Engineer: The target is a PqqD family protein from Algihabitans albus.

Target sequence: MKGRPRYVRNPEVVLTTVGGQFVLVLEAGARSYSLDPIASGIWRLLETPACSAEIFEALADAFPDEPPDQIAEDSAAVLGDLMAAGLVREA

Starting binder sequence: MRRSFRRGGFESPEAQLAFAVAAYVLLTGGSVEEAIARFRELRPELSEEEARDFIAFQAEVVRKLFEARPEARERFARAAEEIVREAAERARRR

Predicted complex (target, then binder):
């Protein structure tokens, strides 16, 4: 049983796709966020609430040529950035 | 090597400014060409091709946003205007 926080998408975010790239827009701020592959992967995974360990494992599976330490570092940083921007919240 | 995101934005400051310029100009009845011109005034160090590429991408974002959220148009335009005004003040100080 996990007691760790689960993360969810902010339901106020509008998702668009431009040039094959996910772009998230927050209604309140006139701000857009084009997502790189790690951020896009995290965003897709959060269609269902997930904890950081689940996010890491899924990304490691999706990017098998990347060193696991790099995946862990980048996913944690990207998750933090998504939360700081208000795009993702703790459940 | 790190390709991680910047704080508060997942794109360069140029991309964020371009979105605000495109949103303000297009949502208040202006054209893509006017948005490009305005963006170049704020960032004169960018080439015409760079400025056009930034604005073209963000104009499509704005178009899709307006289609998705037409009721938010005025709020987006006001927020974008503030960002553009602040950028214009910073540009004058250089």

Analyst: Every structure and binding effect here comes from computation, not experiment.

Engineer: The first design changes Glu60 to Lys in the binder's fourth helix, where the glutamate rests against target Val18. Can that be regarded as beneficial?

Analyst: No, it is predicted to be detrimental, and the binder's placement becomes uncertain. Reversing the charge may be unfavorable here, though a contact with valine doesn't explain why. The starting design remains the parent.

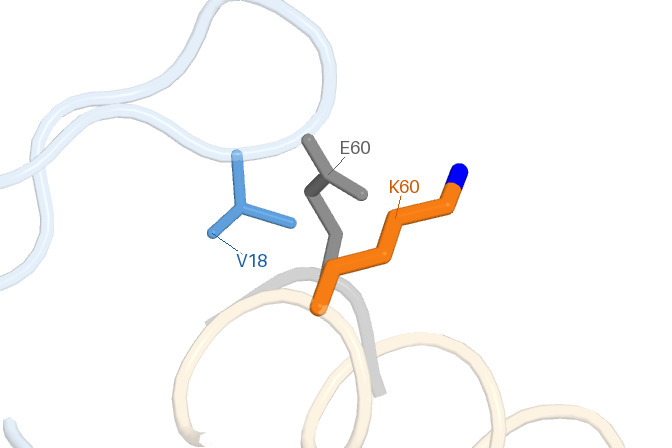
Glu60 to Lys beside target Val18, with the old side chain gray, the new one orange and target residues blue. Throughout, dashed lines are the polar contacts of just the one model drawn; the discussion ignores those that don't recur across predictions.

Engineer: Next come Gly8 to Asn, Glu60 to Met and Val61 to Gln. Gly8, in the first helix, has no stable contact; Glu60 meets target Val18, and Val61 meets Val18 and Val23. Is affinity better than the parent's?

Analyst: No, predicted affinity is poorer, with no reliable binding position. Polar glutamine may suit those valines badly, but the mutations can't be judged separately.

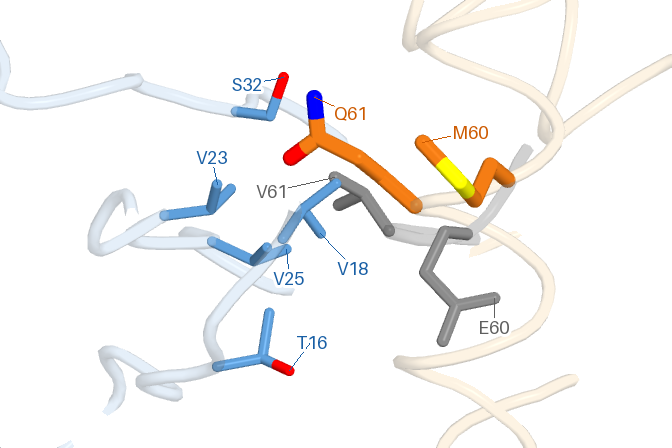
Val61 to Gln and Glu60 to Met near target Val18, Val23 and Val25.

Engineer: The binder's loop residue Phe10 nestles among target Tyr33, Leu35, Asp81, Leu82 and Leu87. What does Phe10 to Leu do to the interaction?

Analyst: Nothing notable; the modelled interaction holds, and the parent stays. Leucine keeps only the Asp81 contact, so the ring's wider reach into this largely hydrophobic patch seems dispensable here.

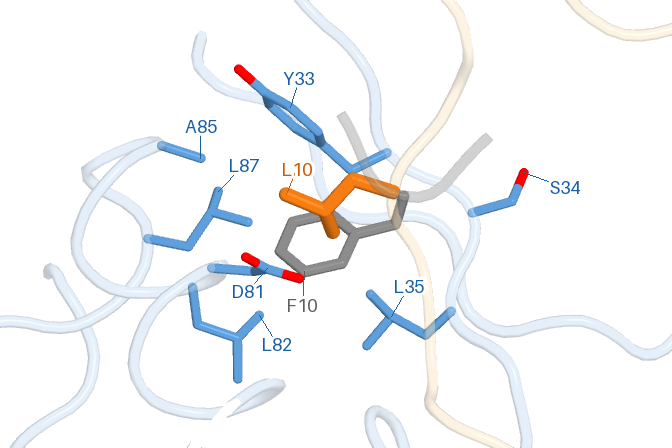
Phe10 to Leu among target Tyr33, Leu35, Asp81, Leu82 and Leu87.

Engineer: Now Phe5 to Lys and Phe76 to Ser. Phe5, in the first helix, has no consistent partner, while Phe76, in the fifth, lies against target Val25, Glu27 and Ala30. What is the net effect?

Analyst: No net effect is predicted, so neither is kept. Lys5 finds no lasting contact, and Ser76 only grazes Glu27. The binder shifts: its Phe10 leaves target Leu35, Asp81 and Leu82, while its Arg69 hydrogen-bonds to the backbone of target Pro11 and Glu12. Those bonds may offset the lost packing.

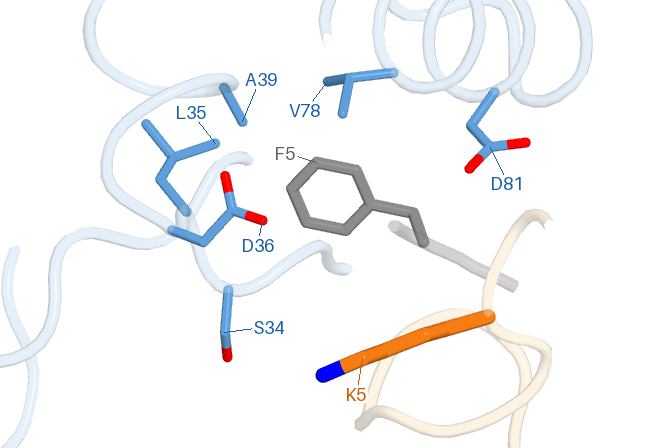
Phe5 to Lys near target Leu35, Asp36, Ala39 and Val78.

Engineer: Take Phe19 to Trp, Lys64 to Tyr and Leu65 to Ile. Phe19, in the second helix, touches target Ala30, Arg31 and Ser32. In the fourth, Lys64 hydrogen-bonds to target Thr17's backbone, and Leu65 meets Val14 and Val25. True or false: the binder no longer binds as well as the parent.

Analyst: True, it is expected to bind less well, and no dependable complex emerges. Larger rings or the branching of isoleucine could disturb the fit against the target's strands.

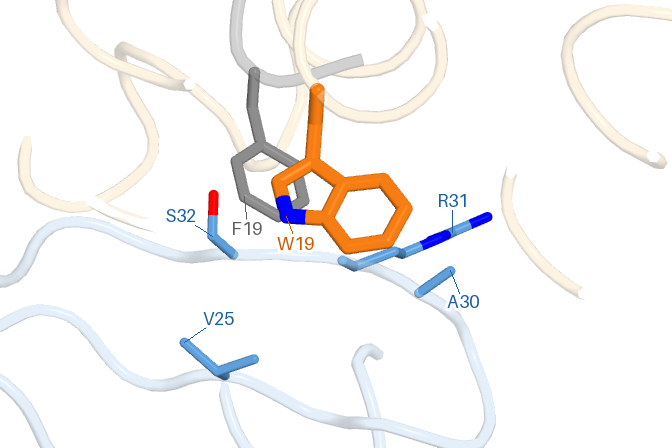
Phe19 to Trp beside target Val25, Ala30, Arg31 and Ser32.

Engineer: The binder's loop residue Glu11 brushes target Tyr33, and Ala72, in the fifth helix, contacts target Glu27. Are Glu11 to Leu and Ala72 to Gly beneficial?

Analyst: No, they are computed to be inconsequential and aren't retained. Leu11 settles against Tyr33, but Gly72 loses its contact, and binder Arg75 loses its salt bridge to Glu27. The gain and losses may cancel.

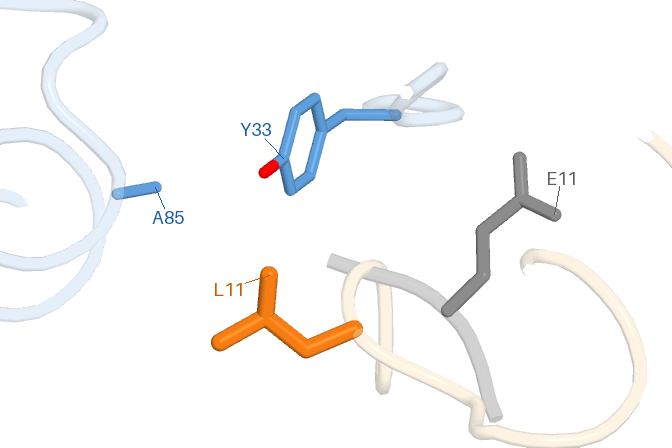
Glu11 to Leu near target Tyr33 and Ala85, with the old binder superimposed on the new pose.

Engineer: Consider Arg6 to Leu, Lys64 to Val and Ala79 to Met. Arg6, in the first helix, has no regular partner, Lys64 bonds to target Thr17, and Ala79, in the fifth, skims target Ala30. Does affinity improve?

Analyst: No, modelled affinity is poorer, and the docking is uncertain. Valine can't make lysine's side-chain hydrogen bond and favors helices less, but either other mutation could be responsible.

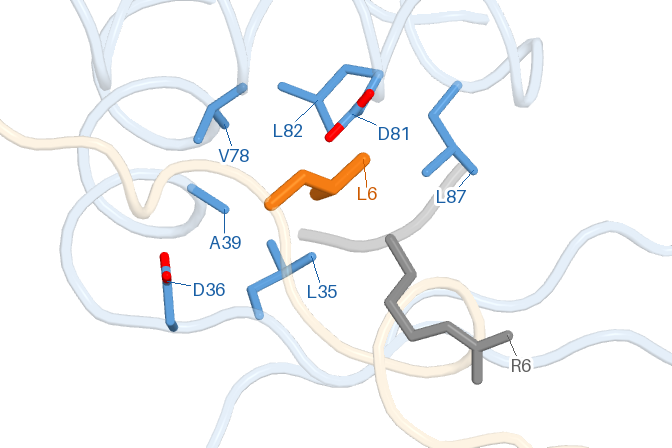
Arg6 to Leu near target Leu35, Asp36 and Val78, with the variant overlaid on the earlier design's pose.

Engineer: In the binder's fifth helix, Ala72 touches target Glu27, Phe76 covers Val25, Glu27 and Ala30, and Ala80 grazes Ala30. What do Ala72 to Tyr, Phe76 to Leu and Ala80 to Trp do?

Analyst: They loosen the predicted interaction, leaving no trustworthy arrangement. Since a design with serine at 76 holds up, crowding of the target's loop by the new aromatics seems the likelier cause.

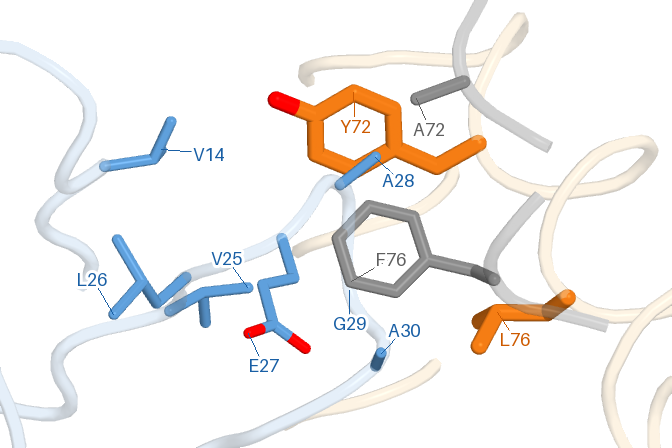
Phe76 to Leu and Ala72 to Tyr near target Val25, Glu27 and Ala30.

Engineer: What is the net effect of Lys64 to Ser alone, at the residue that bonds to target Thr17's backbone?

Analyst: Essentially none is predicted, and the parent stands. Serine gives up that bond and rests against target Thr16. The bond therefore looks dispensable, and its loss alone probably doesn't explain the designs with tyrosine or valine here.

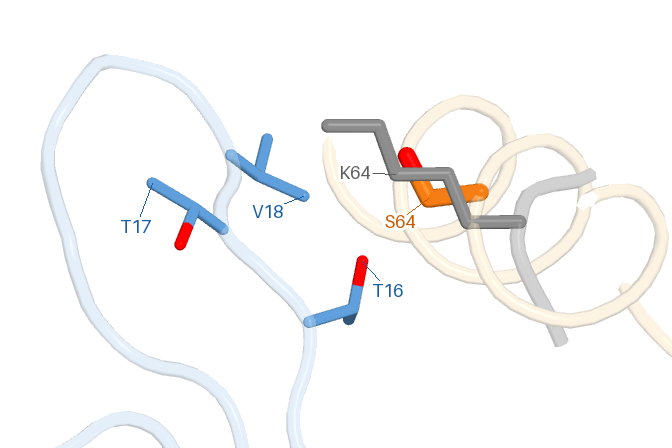
Lys64 to Ser beside target Thr16, Thr17 and Val18.

Engineer: Phe57, in the binder's fourth helix, leans on target Val18 and Val23. True or false: with Phe57 to Leu, binding falls below the parent's.

Analyst: True, computed binding is weaker, and the binder has no well-defined position. Leucine is also hydrophobic, so the ring's size or flat shape probably matters against these valines.

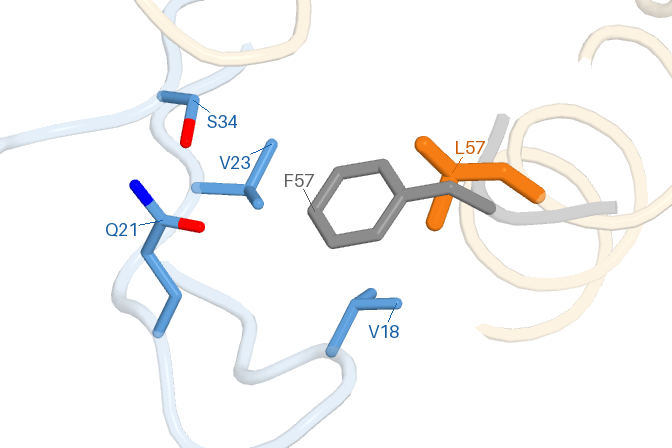
Phe57 to Leu near target Val18, Gln21, Val23 and Ser34.

Engineer: Its neighbor Gln58 hydrogen-bonds to target Ser32. Can Gln58 to Lys be regarded as beneficial?

Analyst: Yes, it is predicted to be highly beneficial, and this design becomes the parent. Lysine also bonds to Ser32, while binder Phe10 loses target Leu35. A longer, charged donor may make a better bond, but the contacts alone don't explain so large a gain.

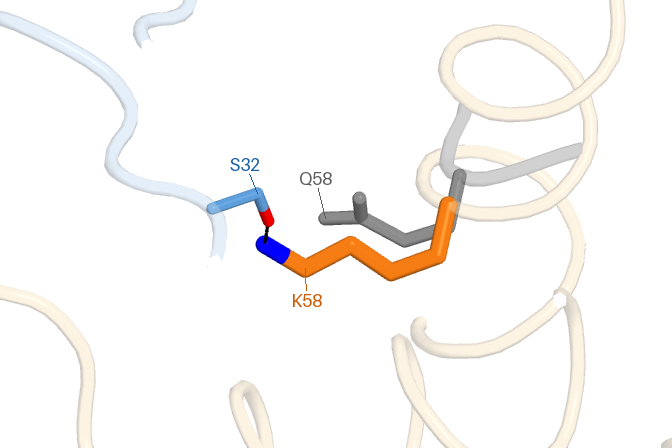
Gln58 to Lys beside target Ser32.

Engineer: On that parent, try Ser4 to Lys, Gln16 to Tyr and Phe76 to Ser. Ser4, in the first helix, has no stable contact. Gln16, in the second, lies against target Arg31 and bonds to Ser32's backbone, and Phe76 touches target Glu27 and Ala30. Is affinity better?

Analyst: No, expected affinity is far poorer, with no credible placement. Ser76 is tolerated in an earlier design, so I suspect the loss of glutamine's backbone bond, though this design doesn't isolate it.

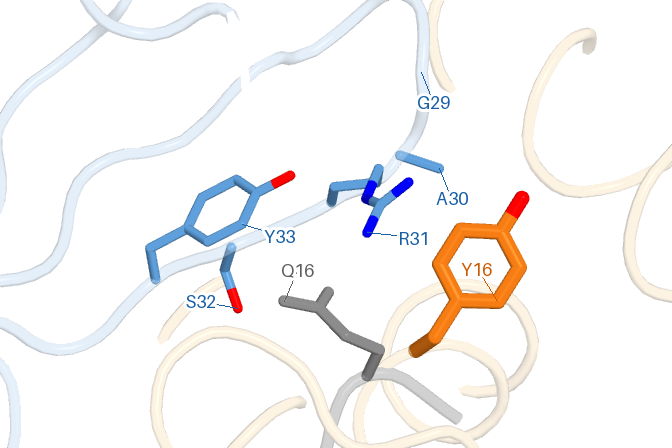
Gln16 to Tyr near target Arg31, Ser32 and Tyr33.

Engineer: Next are Phe10 to Lys, Arg69 to Trp and Ala79 to Tyr. Phe10 now contacts target Tyr33, Asp81, Ala85 and Leu87. Arg69, in a loop, touches target Val14 and forms a salt bridge with Glu27, and Ala79 skims the target from Glu27 to Ala30. What happens to the interaction?

Analyst: It loosens greatly in the prediction, and no arrangement is convincing. A charge in the hydrophobic patch, the loss of arginine's salt bridge and added bulk could each contribute.

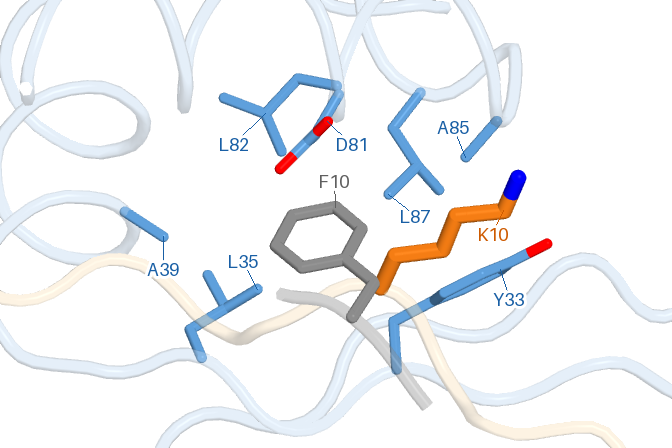
Phe10 to Lys near target Tyr33, Asp81 and Leu87, with the variant overlaid on the earlier design's pose.

Engineer: What is the net effect of Gln16 to Trp alone, where glutamine meets target Arg31 and the Ser32 backbone?

Analyst: A large net loss in predicted binding. Tryptophan still contacts Arg31 but drops the backbone bond, and binder Glu11 leaves target Tyr33. Fresh contacts elsewhere, including binder Phe76 with target Leu26, don't compensate. Together with the tyrosine design, this suggests the site needs a slender hydrogen-bonding side chain.

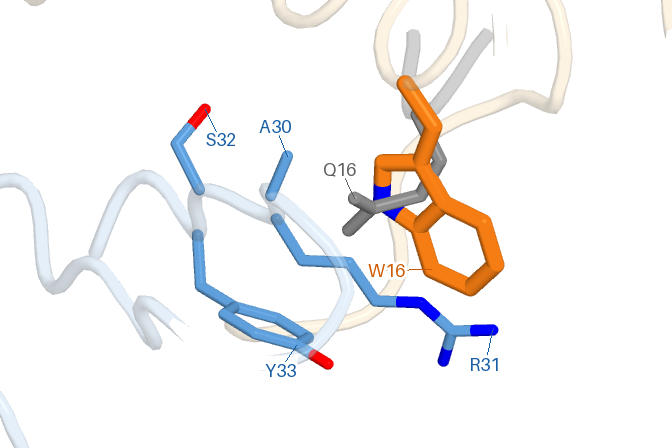
Gln16 to Trp near target Ala30, Arg31, Ser32 and Tyr33.

Engineer: Now Phe10 to Arg and Arg69 to Asn, again replacing the ring beside target Tyr33 and Leu87 and the salt bridge to Glu27. True or false: this binds less well than the parent.

Analyst: True, according to the prediction. Arg10 only grazes Tyr33 and Asp81, and Asn69 hardly reaches target Val14, although binder Arg6 gains target Asp36. Both mutated sites lose contact, so either could account for it.

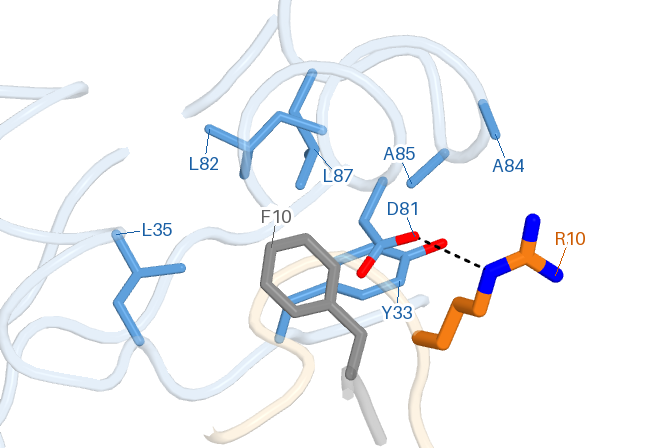
Phe10 to Arg near target Tyr33, Leu35, Asp81 and Leu87.

Engineer: Consider Glu11 to Arg, Ala68 to Gln and Ile83 to Val. In this parent, Glu11 touches target Tyr33 and hydrogen-bonds to Ser34. Ala68, in the fourth helix, has no steady partner, and Ile83, in the fifth, meets target Ala30. Are these beneficial?

Analyst: Yes, they are predicted to be beneficial, and all enter the new parent. Arg11 forms a salt bridge with target Asp81, Gln68 bonds to target Thr16 and the Leu15 backbone, and Val83 meets target Gly29. Binder Arg2 also pairs with target Asp74, while Arg69 loses its salt bridge and Phe57 leaves target Val23. The new polar links plausibly outweigh the losses, but no single mutation can take the credit.

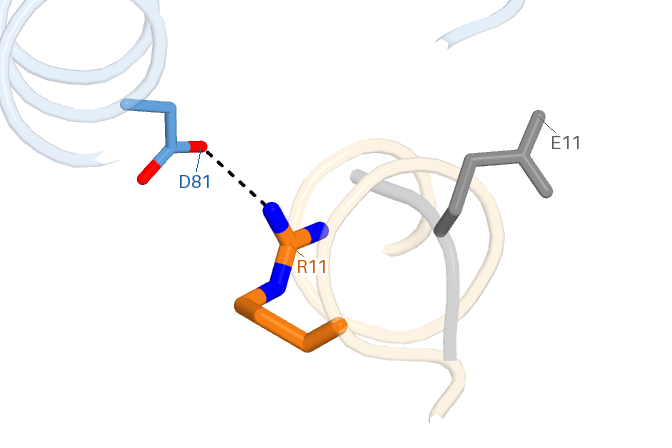
Glu11 to Arg beside target Asp81, with the old binder superimposed on the new pose.

Engineer: Binder Phe5 now rests on target Asp36, Ala39 and Val78, and Phe19 on Val25, Ala30, Arg31 and Ser32. Do Phe5 to Glu and Phe19 to Met give better affinity?

Analyst: Yes, better modelled affinity, so both are kept. Glu5 has no lasting contact, and Met19 touches only Arg31 and Ser32. Binder Arg2 loses its salt bridge, and Gln68 its bond to Leu15. Flexible methionine might fit more comfortably, but the contacts don't explain the gain.

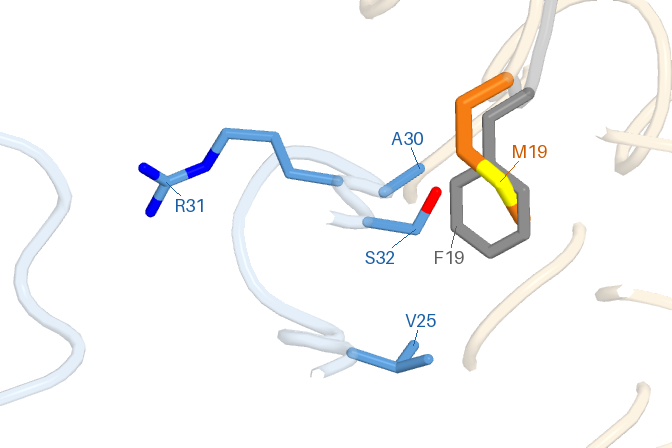
Phe19 to Met beside target Val25, Ala30, Arg31 and Ser32.

Engineer: Which design is best overall?

Analyst: That last one, predicted to bind far better than the start, with a confidently modelled interface. It carries Phe5 to Glu, Glu11 to Arg, Phe19 to Met, Gln58 to Lys, Ala68 to Gln and Ile83 to Val.

Final binder sequence: MRRSERRGGFRSPEAQLAMAVAAYVLLTGGSVEEAIARFRELRPELSEEEARDFIAFKAEVVRKLFEQRPEARERFARAAEEVVREAAERARRR

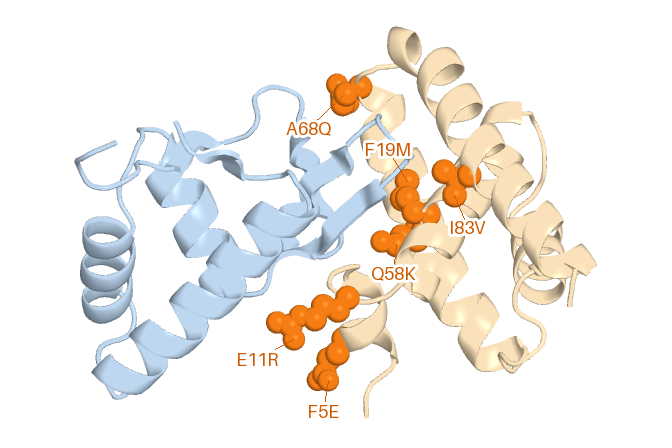
The final complex, with the target pale blue, the binder pale orange and side chains differing from the start as orange spheres.

Engineer: What does this target want from a binder?

Analyst: The predictions favor hydrogen bonds to target Ser32 from binder Lys58 and Gln16, the best-supported preferences. They also favor an aromatic at binder position 57 against target Val18, with Glu60 retained nearby. Binder Val61 and Leu65 cover target Val23, Val14 and Val25, though neither is tested alone.

Binder position 10 appears to suit a hydrophobic residue, phenylalanine or leucine, facing target Tyr33 and Leu87. Arg11 opposite target Asp81 and Met19 beside target Arg31 belong to favorable combinations, while positions 64 and 76 can tolerate serine.

The predictions argue against tryptophan at 16, leucine at 57 and lysine at 60. Less certainly, they disfavor positive charge at 10 and bulky additions facing the target's loop from Glu27 to Ala30.